Client: How does a binder grip a surface where oily and aromatic side chains lie among charged ones? That is the problem at this site on a GDSL-family lipolytic protein from Paracholeplasma, and my binder is a nanobody.

Target sequence: MKIVCQGDSITDCNRFHTDQPLGDGYVYLLQQERKNDTIINRGISGNRIPELFERWQKDTIEEKPDLLFILVGINEIWHKYKHNKPMTTKEYQANYERLIIETKKDLPNVKICLLEPFVFPIGHYEPQWMPDLLEEQKNVYELSFKYHTGFIPLQKIFDEALIHHTMVELLPDGVHPSLEGHKVIKEAIVEYLTLINFETPLK

Starting nanobody: QVQLQESGGGLVQPGGSLRLSCAASGSISLIIAMGWYRQPPGKQREWVATITYLDRKVYADSVKGRFAISRDNAKNTVYLQMNDLKPEDTAVYYCNADLGVVESWGQGTQVTVSS

In silico complex, binder last:
């Protein structure tokens, strides 16, 4: 099976700076767990959905994945408040919806799973992000329902991981996972794959 | 996989109250909604109430104002408080967990509203 992981810095995770094309985060860890699948990292640091659109044909469609994971949304918020690049949560939803529609048009058999954007209220986090984040999280969940995609509730999963970890141990700057935070993402994906019986093709 | 165990069913007089419980175990981190369905005698299973992981609560028209769904995250348990019970509420009540592309069901608990 061929799996593409798309997104931003959380997915990129040093894939351009190492001799490891998977990076050193959850995409790399997923390939270690799924030795019979081809895992492809297409994250690019700083990306929002418009930047995904600019490269979508080459980096996603031409790969012809069987399964596509998408994790995107924190940069729409971060760039809005830090870099004065405004984008409403309504525009985010519309951009995401269009991305899903065009992906299904070009790859009618692809399975898509949407990963919930997440944050901890430490480090880079600012309280003004919270309304936008909650609306983005709601938008992604509703899109997964509307288009019959998978959905992994990463914010819920990270909150539950606090039973055994601190916020700093998982997201040292509130946004970017540590190795332990990347293990949380990888384990959620592996559990999802088991749940949907996404197996290596039978002989 | 997710396992669901219902409890709290029983026999009650019209106008009475019951509280159903549904404890979830297993792959509970992936649950995005939990809810209650019921199957009255000789009828199709029908939806009753849902609570999402975002704490949004939705009810069937037949139970609005009488039933209340709630969740205790520390116990991974969802509750259905049923008040002002009527004979037409008699059914096997099933807990449901929605994980997106798949769902899980409990075995059911009998609620009987009779004099």
């Amino acid at each position: 099976m061929k799996i593409v992981c798309q997104g931003d810095s959380i997915t990129d995770c040093n894939r351009f700076h190492t001799d490891q094309p998977l990076g050193d985060g959850y995409v790399y860890l997923l390939q270690q767990e799924r030795k019979n699948d081809t895992i492809i990292n297409r994250g690019i640091s700083g990306n929002r959905i418009p930047e995904l659109f600019e490269r979508w044909q080459k980096d996603t469609i031409e790969e012809k994945p069987d399964l596509l994971f998408i994790l995107v949304g924190i940069n729409e918020i971060w760039h809005k408040y830090k870099h004065n690049k405004p984008m409403t949560t309504k525009e985010y939803q519309a951009n995401y919806e269009r991305l899903i529609i065009e992906t299904k048009k070009d790859l009618p058999n692809v399975k898509i799973c949407l990963l919930e954007p997440f944050v901890f209220p430490i480090g880079h986090y600012e309280p003004q992000w919270m309304p936008d984040l909650l609306e983005e999280q709601k938008n992604v969940y509703e899109l997964s329902f509307k288009y019959h995609t998978g959905f992994i509730p990463l914010q819920k999963i990270f909150d539950e991981a606090l039973i055994h970890h601190t916020m700093v141990e998982l997201l040292p700057d509130g946004v970017h996972p540590s190795l332990e935070g990347h293990k949380v993402i990888k384990e959620a994906i592996v559990e999802y794959l088991t749940l949907i019986n996404f197996e290596t093709p039978l002989k | 996989q997710v396992q669901l165990q219902e409890s709290g069913g029983g026999l009650v007089q019209p106008g009475g109250s019951l509280r159903l419980s549904c404890a979830a175990s297993g792959s509970i981190s992936l649950i995005i909604a939990m809810g209650w369905y019921r199957q009255p005698p000789g009828k199709q299973r029908e939806w009753v109430a849902t609570i999402t992981y975002l704490d949004r609560k939705v009810y069937a028209d037949s139970v609005k104002g009488r039933f209340a769904i709630s969740r205790d995250n520390a116990k991974n348990t969802v509750y259905l408080q049923m008040n002002d019970l009527k004979p037409e509420d008699t059914a096997v009540y099933y807990c449901n967990a929605d994980l997106g592309v798949v769902e899980s069901w409990g075995q059911g608990t009998q609620v009987t509203v009779s004099s």

Consultant: It has to cover the oily parts without stranding the charges. All structures and binding changes here are computed, with no measurement to confirm them. Numbering runs sequentially along each chain, not by an antibody scheme.

Client: The first step is L to K at position 54, in CDR2, where the leucine rests against the target's K138. What does that do to the interaction?

Consultant: It is predicted to tighten it, so this becomes the incumbent, the best design so far. The lysine forms a salt bridge with the target's E116 and a hydrogen bond to Q137. This polar corner probably prefers a long, positive side chain.

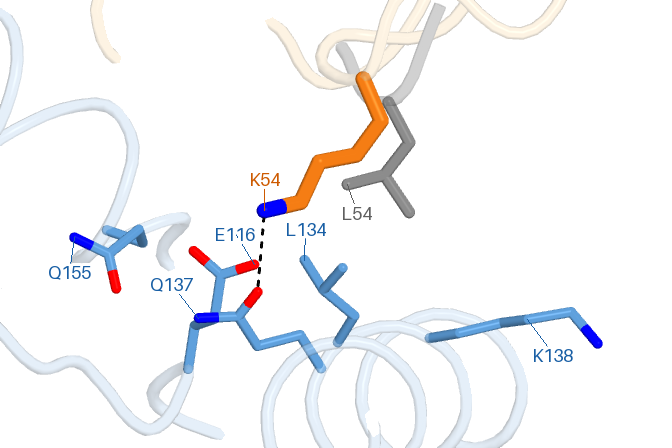
L to K at position 54 near E116, Q137 and K138, with the old side chain gray, the new one orange and target residues blue. Here and below, any dashes link polar atoms that lie close in one sampled model; the description keeps to bonds found in a majority of the models.

Client: In CDR1, take I to W at position 31 with I to V at position 32. The backbone of I31 bonds to the target's K156, and I32 lies against Y141, F151 and P153. Stronger or weaker?

Consultant: Much weaker in the prediction, with no reliable bound arrangement. Tryptophan may crowd the loop, or valine underfill its patch, but this step cannot separate them.

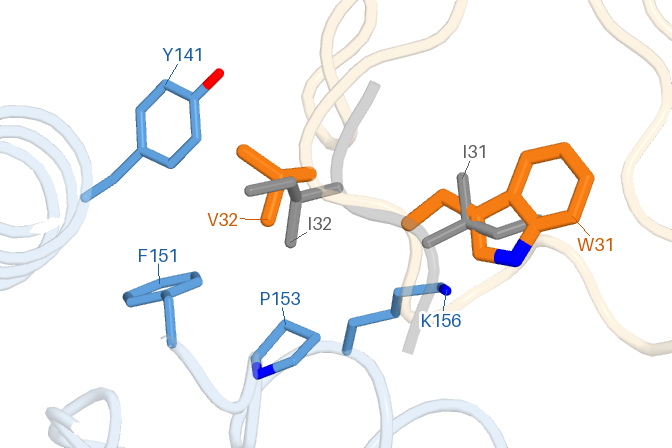
I to W at position 31 and I to V at position 32, laid onto the earlier pose near Y141, F151, P153 and K156.

Client: Where does I to L at position 32, on that same patch, stand against the incumbent?

Consultant: Ahead in predicted binding, and it is carried forward. Leucine touches the same target residues, so the contacts alone don't explain the gain. Branching farther from the backbone may fit the rings better.

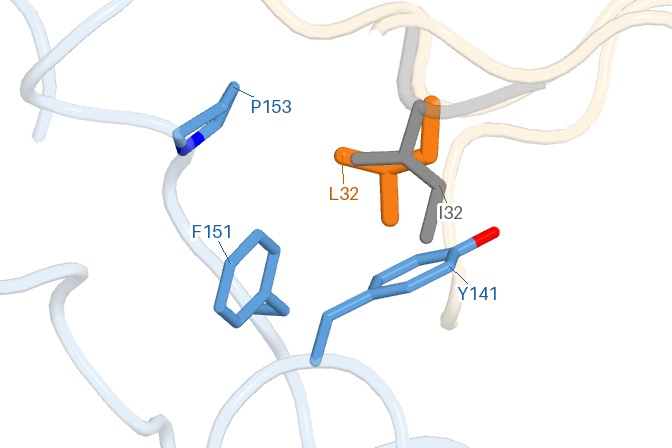
I to L at position 32, beside Y141, F151 and P153.

Client: I28 in CDR1 bonds through its backbone to the target's K156. Is I to V at position 28 worth pursuing?

Consultant: Not for binding, which is predicted to be about unchanged, so I28 stays. The bond survives, as it needs no particular side chain. The nanobody's V101 loses touch with the target's Y192, at no evident cost.

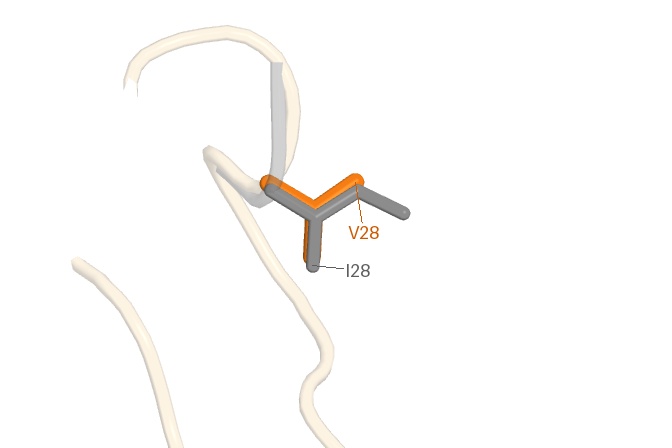
I to V at position 28, with no target residue close enough to draw.

Client: R56 in CDR2 starts out paired with the target's E142, but has no steady contact in the incumbent. Your verdict on R to V at position 56?

Consultant: Neutral; computed binding is flat, and the incumbent stands. Valine finds no lasting partner either, so there is apparently little to lose.

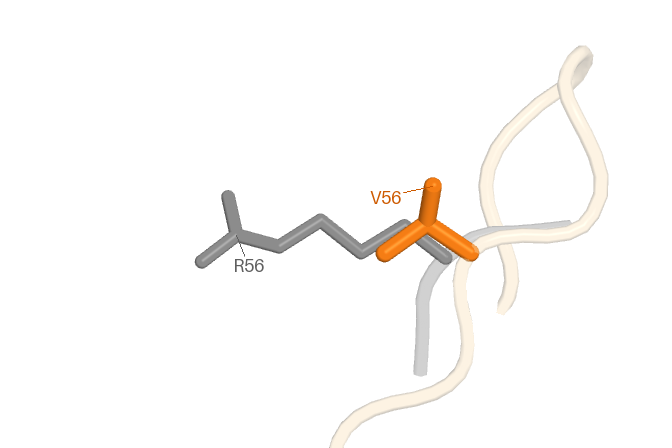
R to V at position 56, with no target residue close enough to draw.

Client: What does R to V at position 56 do together with V to D at position 58? Neither CDR2 residue has a steady hold on the target.

Consultant: The modelled interaction tightens, and both mutations join the incumbent. Neither new residue makes a stable contact, so the interface offers no explanation. Since V56 alone is neutral, D58 seems to matter, either by itself or in the pair.

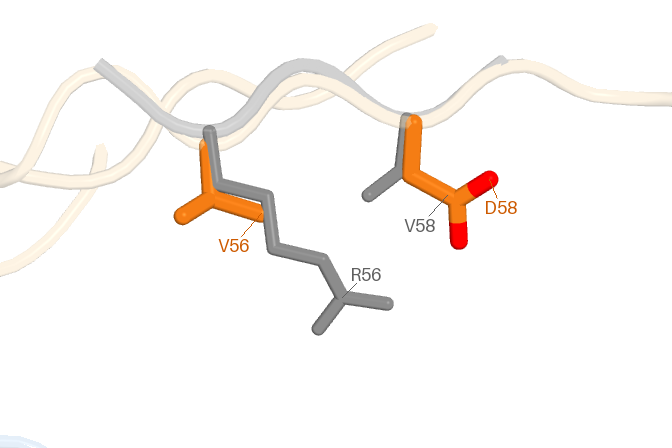
R to V at position 56 and V to D at position 58, with no target residue close enough to draw.

Client: In CDR3, L99 leans on the target's L195. Is binding stronger or weaker with L to D at position 99?

Consultant: Far weaker, by prediction, and no convincing complex emerges. Aspartate likely pays to shed water beside a leucine that offers its charge nothing in return.

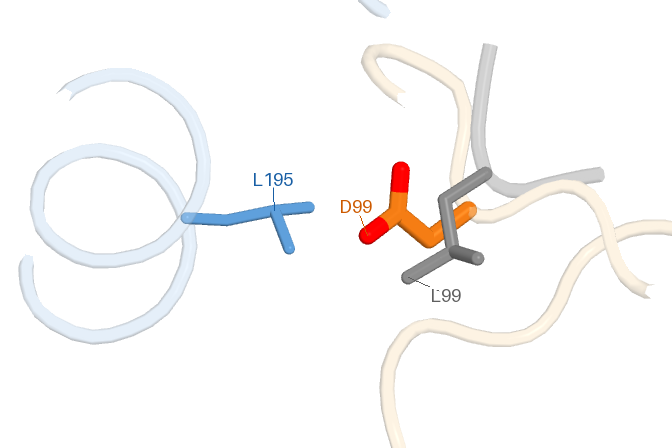
L to D at position 99, laid onto the earlier pose beside L195.

Client: The nanobody's K54 engages the target's E116 and Q137. Where does K to R at position 54 stand?

Consultant: Level with the incumbent in the predictions, so lysine stays. Arginine gives up the salt bridge, but bonds to the backbone of the target's L134 and lies along Q137 and K138. Either long, positive donor seems able to find partners here.

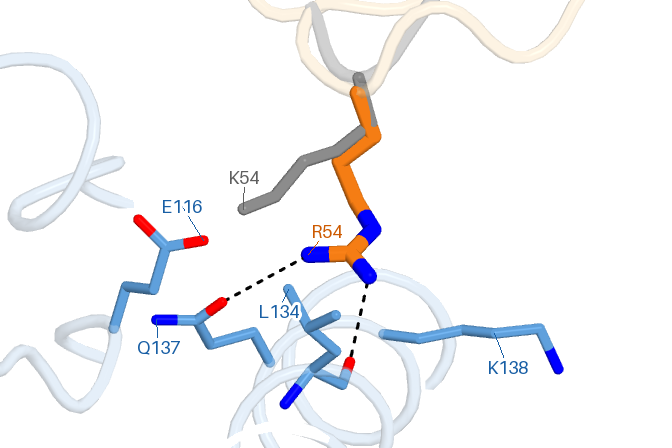
K to R at position 54, among E116, L134, Q137 and K138.

Client: Is L to R at position 30 with V to I at position 101 worth pursuing? L30 in CDR1 touches the target's E191 and Y192, while V101 in CDR3 touches Y192 and I196.

Consultant: No, it is expected to bind far worse, and its placement is uncertain. I suspect the charge entering largely oily surroundings, though the larger isoleucine could contribute.

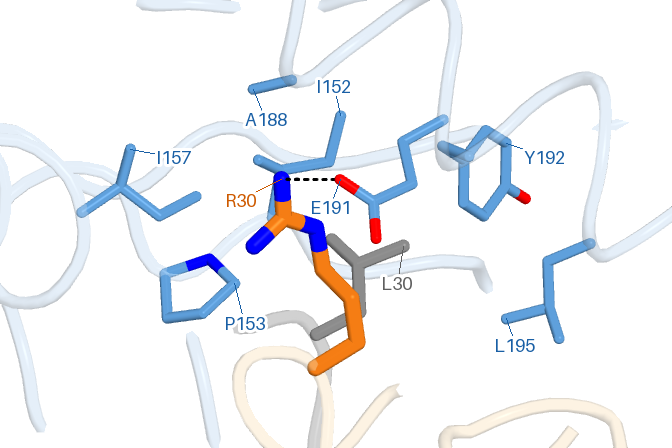
L to R at position 30, near I152, P153, I157, E191, Y192 and L195.

Client: L32 covers the target's Y141, F151 and P153. What verdict does L to N at position 32 get?

Consultant: Very unfavourable; predicted binding falls sharply. Asparagine only grazes the patch, and the nanobody shifts. Its S27 loses a hydrogen bond to the target's E191, and I28 and S29 lose theirs to K156. Its V2 reaches the target's L195, while its R71 comes near the like-charged K156. A polar amide probably cannot anchor the loop on these rings.

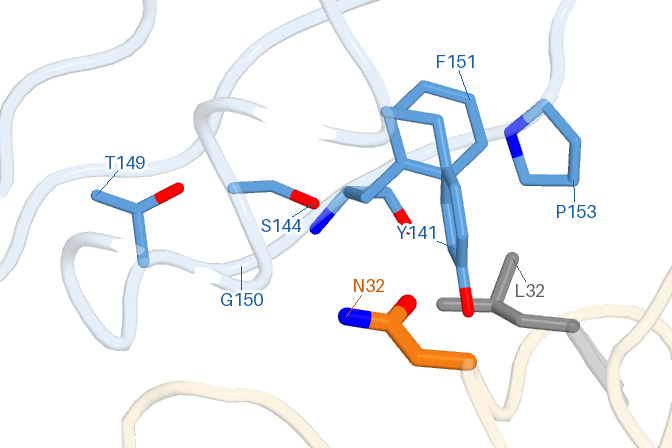
L to N at position 32, near Y141, S144, T149, F151 and P153.

Client: Y53 in CDR2 hydrogen-bonds to the target's E116 and nestles against Y141, F151, P153 and K156. What does Y to R at position 53 do?

Consultant: It greatly loosens the predicted interaction, leaving no trustworthy docking. Arginine could in principle pair with E116, but it lacks the aromatic ring and would bring positive charge near K156.

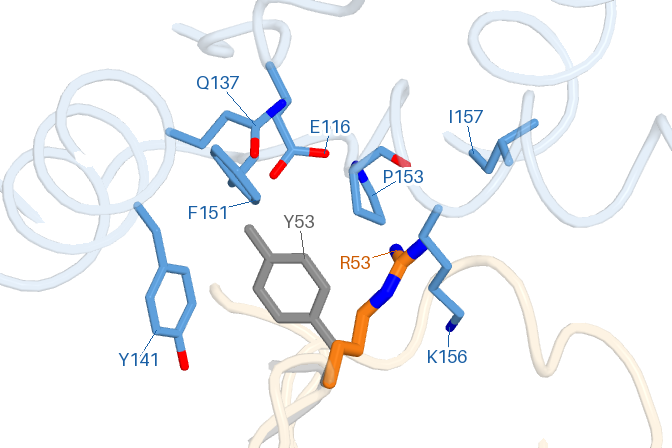
Y to R at position 53, laid onto the earlier pose near E116, Y141, F151, P153 and K156.

Client: Back at the target's Y141, F151 and P153, is L to V at position 32 stronger or weaker?

Consultant: Weaker, as modelled. Valine keeps the same neighbours but is shorter, and presumably fills the space less well. Being oily is apparently not enough.

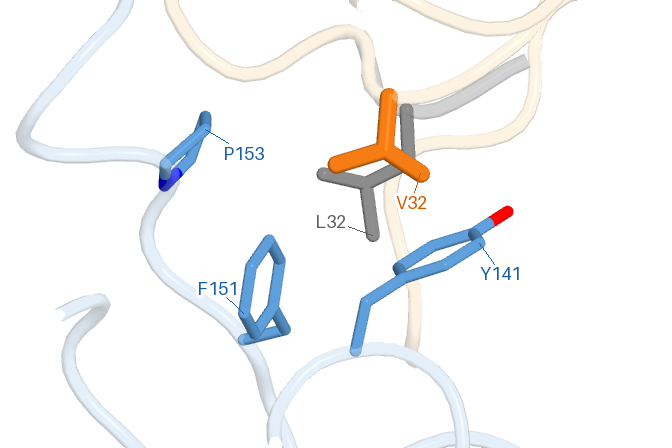
L to V at position 32, beside Y141, F151 and P153.

Client: In CDR1, S27 hydrogen-bonds to the target's E191, and the backbone of I31 to K156. Where does S to R at position 27 with I to Y at position 31 stand?

Consultant: Behind the incumbent in computed binding. R27 forms salt bridges with the target's E160 and E191, and Y31 meets L195. But the nanobody moves, losing the loop's backbone bonds to K156 and the bond from S29 to E160. The new pairings seem not to repay that, and neither mutation can be singled out.

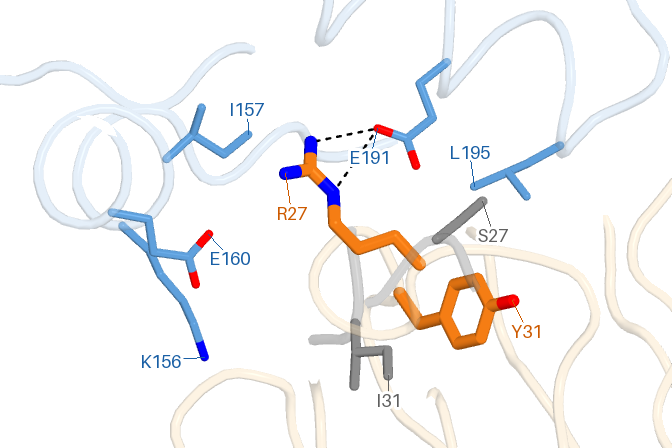
S to R at position 27 and I to Y at position 31, near K156, E160, E191 and L195.

Client: S29 in CDR1 bonds to the target's K156 and E160, while T52 in CDR2 just brushes Y141. Is S to H at position 29 with T to I at position 52 worth pursuing?

Consultant: No, its predicted binding is much worse. I52 settles against the target's Y141 and F145, but H29 hardly reaches its neighbours, and the backbone of I31 lets go of K156. Histidine may be too bulky for serine's niche, although both mutations remain suspects.

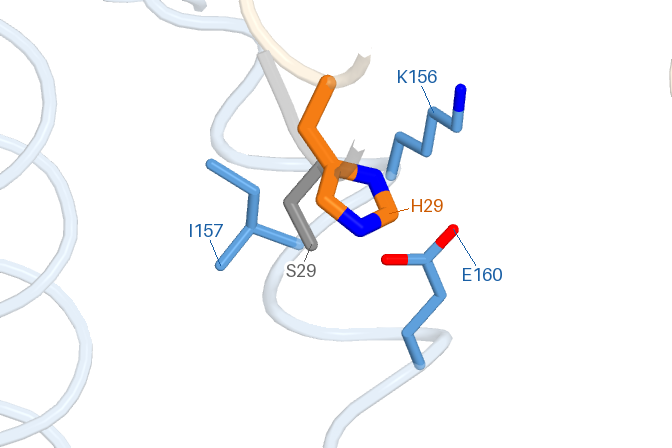
S to H at position 29, near K156, I157 and E160.

Client: Your verdict on L to T at position 30 with L to H at position 32? The first leucine touches the target's E191 and Y192, the second Y141, F151 and P153.

Consultant: Strongly unfavourable in the predictions. The nanobody shifts, with T30 on the target's P153 and H32 hydrogen-bonding to S144 and the T149 backbone, and through its own backbone to Y141. I28 and S29 lose their bonds to the target. Making both positions polar probably unseats the loop, whatever new bonds form.

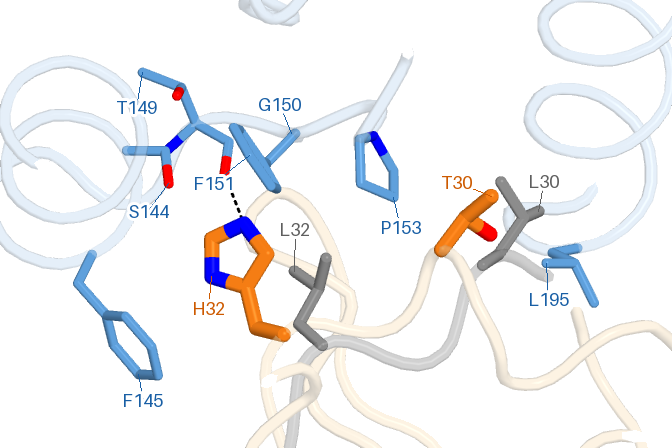
L to T at position 30 and L to H at position 32, near S144, F145, T149, F151 and P153.

Client: What does Y to M at position 53 do, replacing the ring that sits between the target's E116, Y141, F151, P153 and K156?

Consultant: It loosens the modelled interaction a great deal. Methionine still touches F151, P153 and K156, but loses E116 and Y141. A flexible, oily chain seems a poor substitute for a ring bearing a hydroxyl.

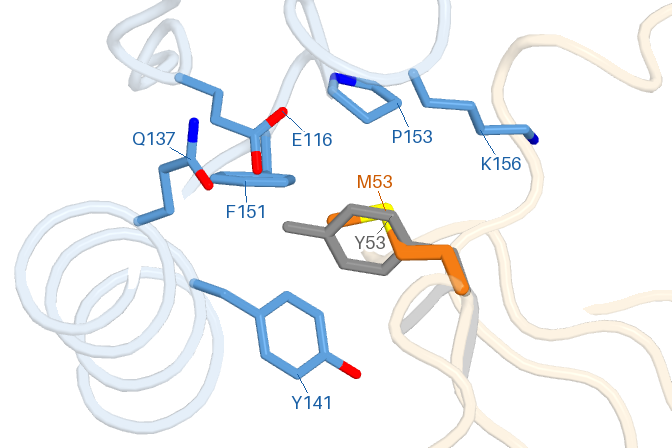
Y to M at position 53, among E116, Y141, F151, P153 and K156.

Client: And Y to H at position 53, in that same pocket: stronger or weaker?

Consultant: Predicted to be weaker, though less severely than with methionine or arginine. Histidine keeps the target's Y141 and K156 but misses E116, F151 and P153. A ring appears to help, but this one is probably too short to span the pocket.

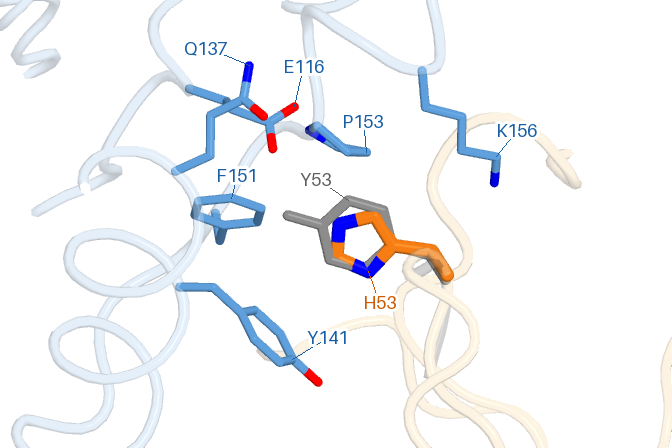
Y to H at position 53, among E116, Y141, F151, P153 and K156.

Client: Which design comes out best overall?

Consultant: The one with I to L at position 32, L to K at position 54, R to V at position 56 and V to D at position 58. It is predicted to bind far better than the start, with a confidently modelled interface.

Final nanobody: QVQLQESGGGLVQPGGSLRLSCAASGSISLILAMGWYRQPPGKQREWVATITYKDVKDYADSVKGRFAISRDNAKNTVYLQMNDLKPEDTAVYYCNADLGVVESWGQGTQVTVSS

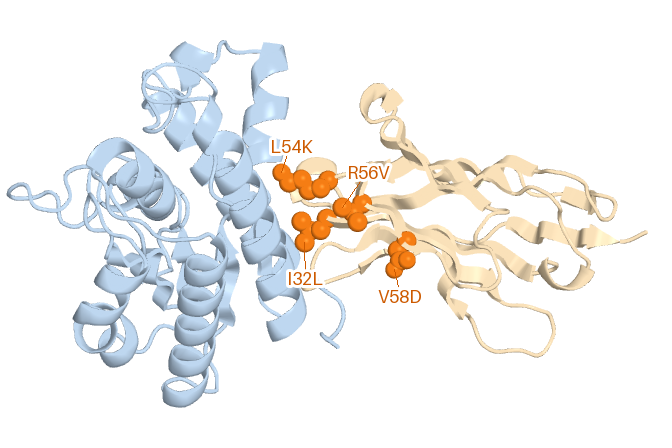
The whole final complex, with the target pale blue, the nanobody pale orange and the side chains that differ from the start as orange spheres.

Client: So what does this target want from a binder?

Consultant: The predictions favor leucine at nanobody position 32 and tyrosine at 53, sharing the target's Y141, F151 and P153, with the tyrosine also bonding to E116. Position 54 suits lysine or arginine. Oily side chains at 30, 99, 101 and 102 cover the target's Y192, L195 and I196, though only 99 is varied alone. The serines at 27 and 29 reach the target's E191 and E160, while the CDR1 backbone holds K156. V56 with D58 is favored for reasons that remain unclear.

The predictions argue against polar or charged side chains on the oily patches, a shorter residue at 32, replacing Y53, and combinations that gain contacts by pulling CDR1 away from the target's K156.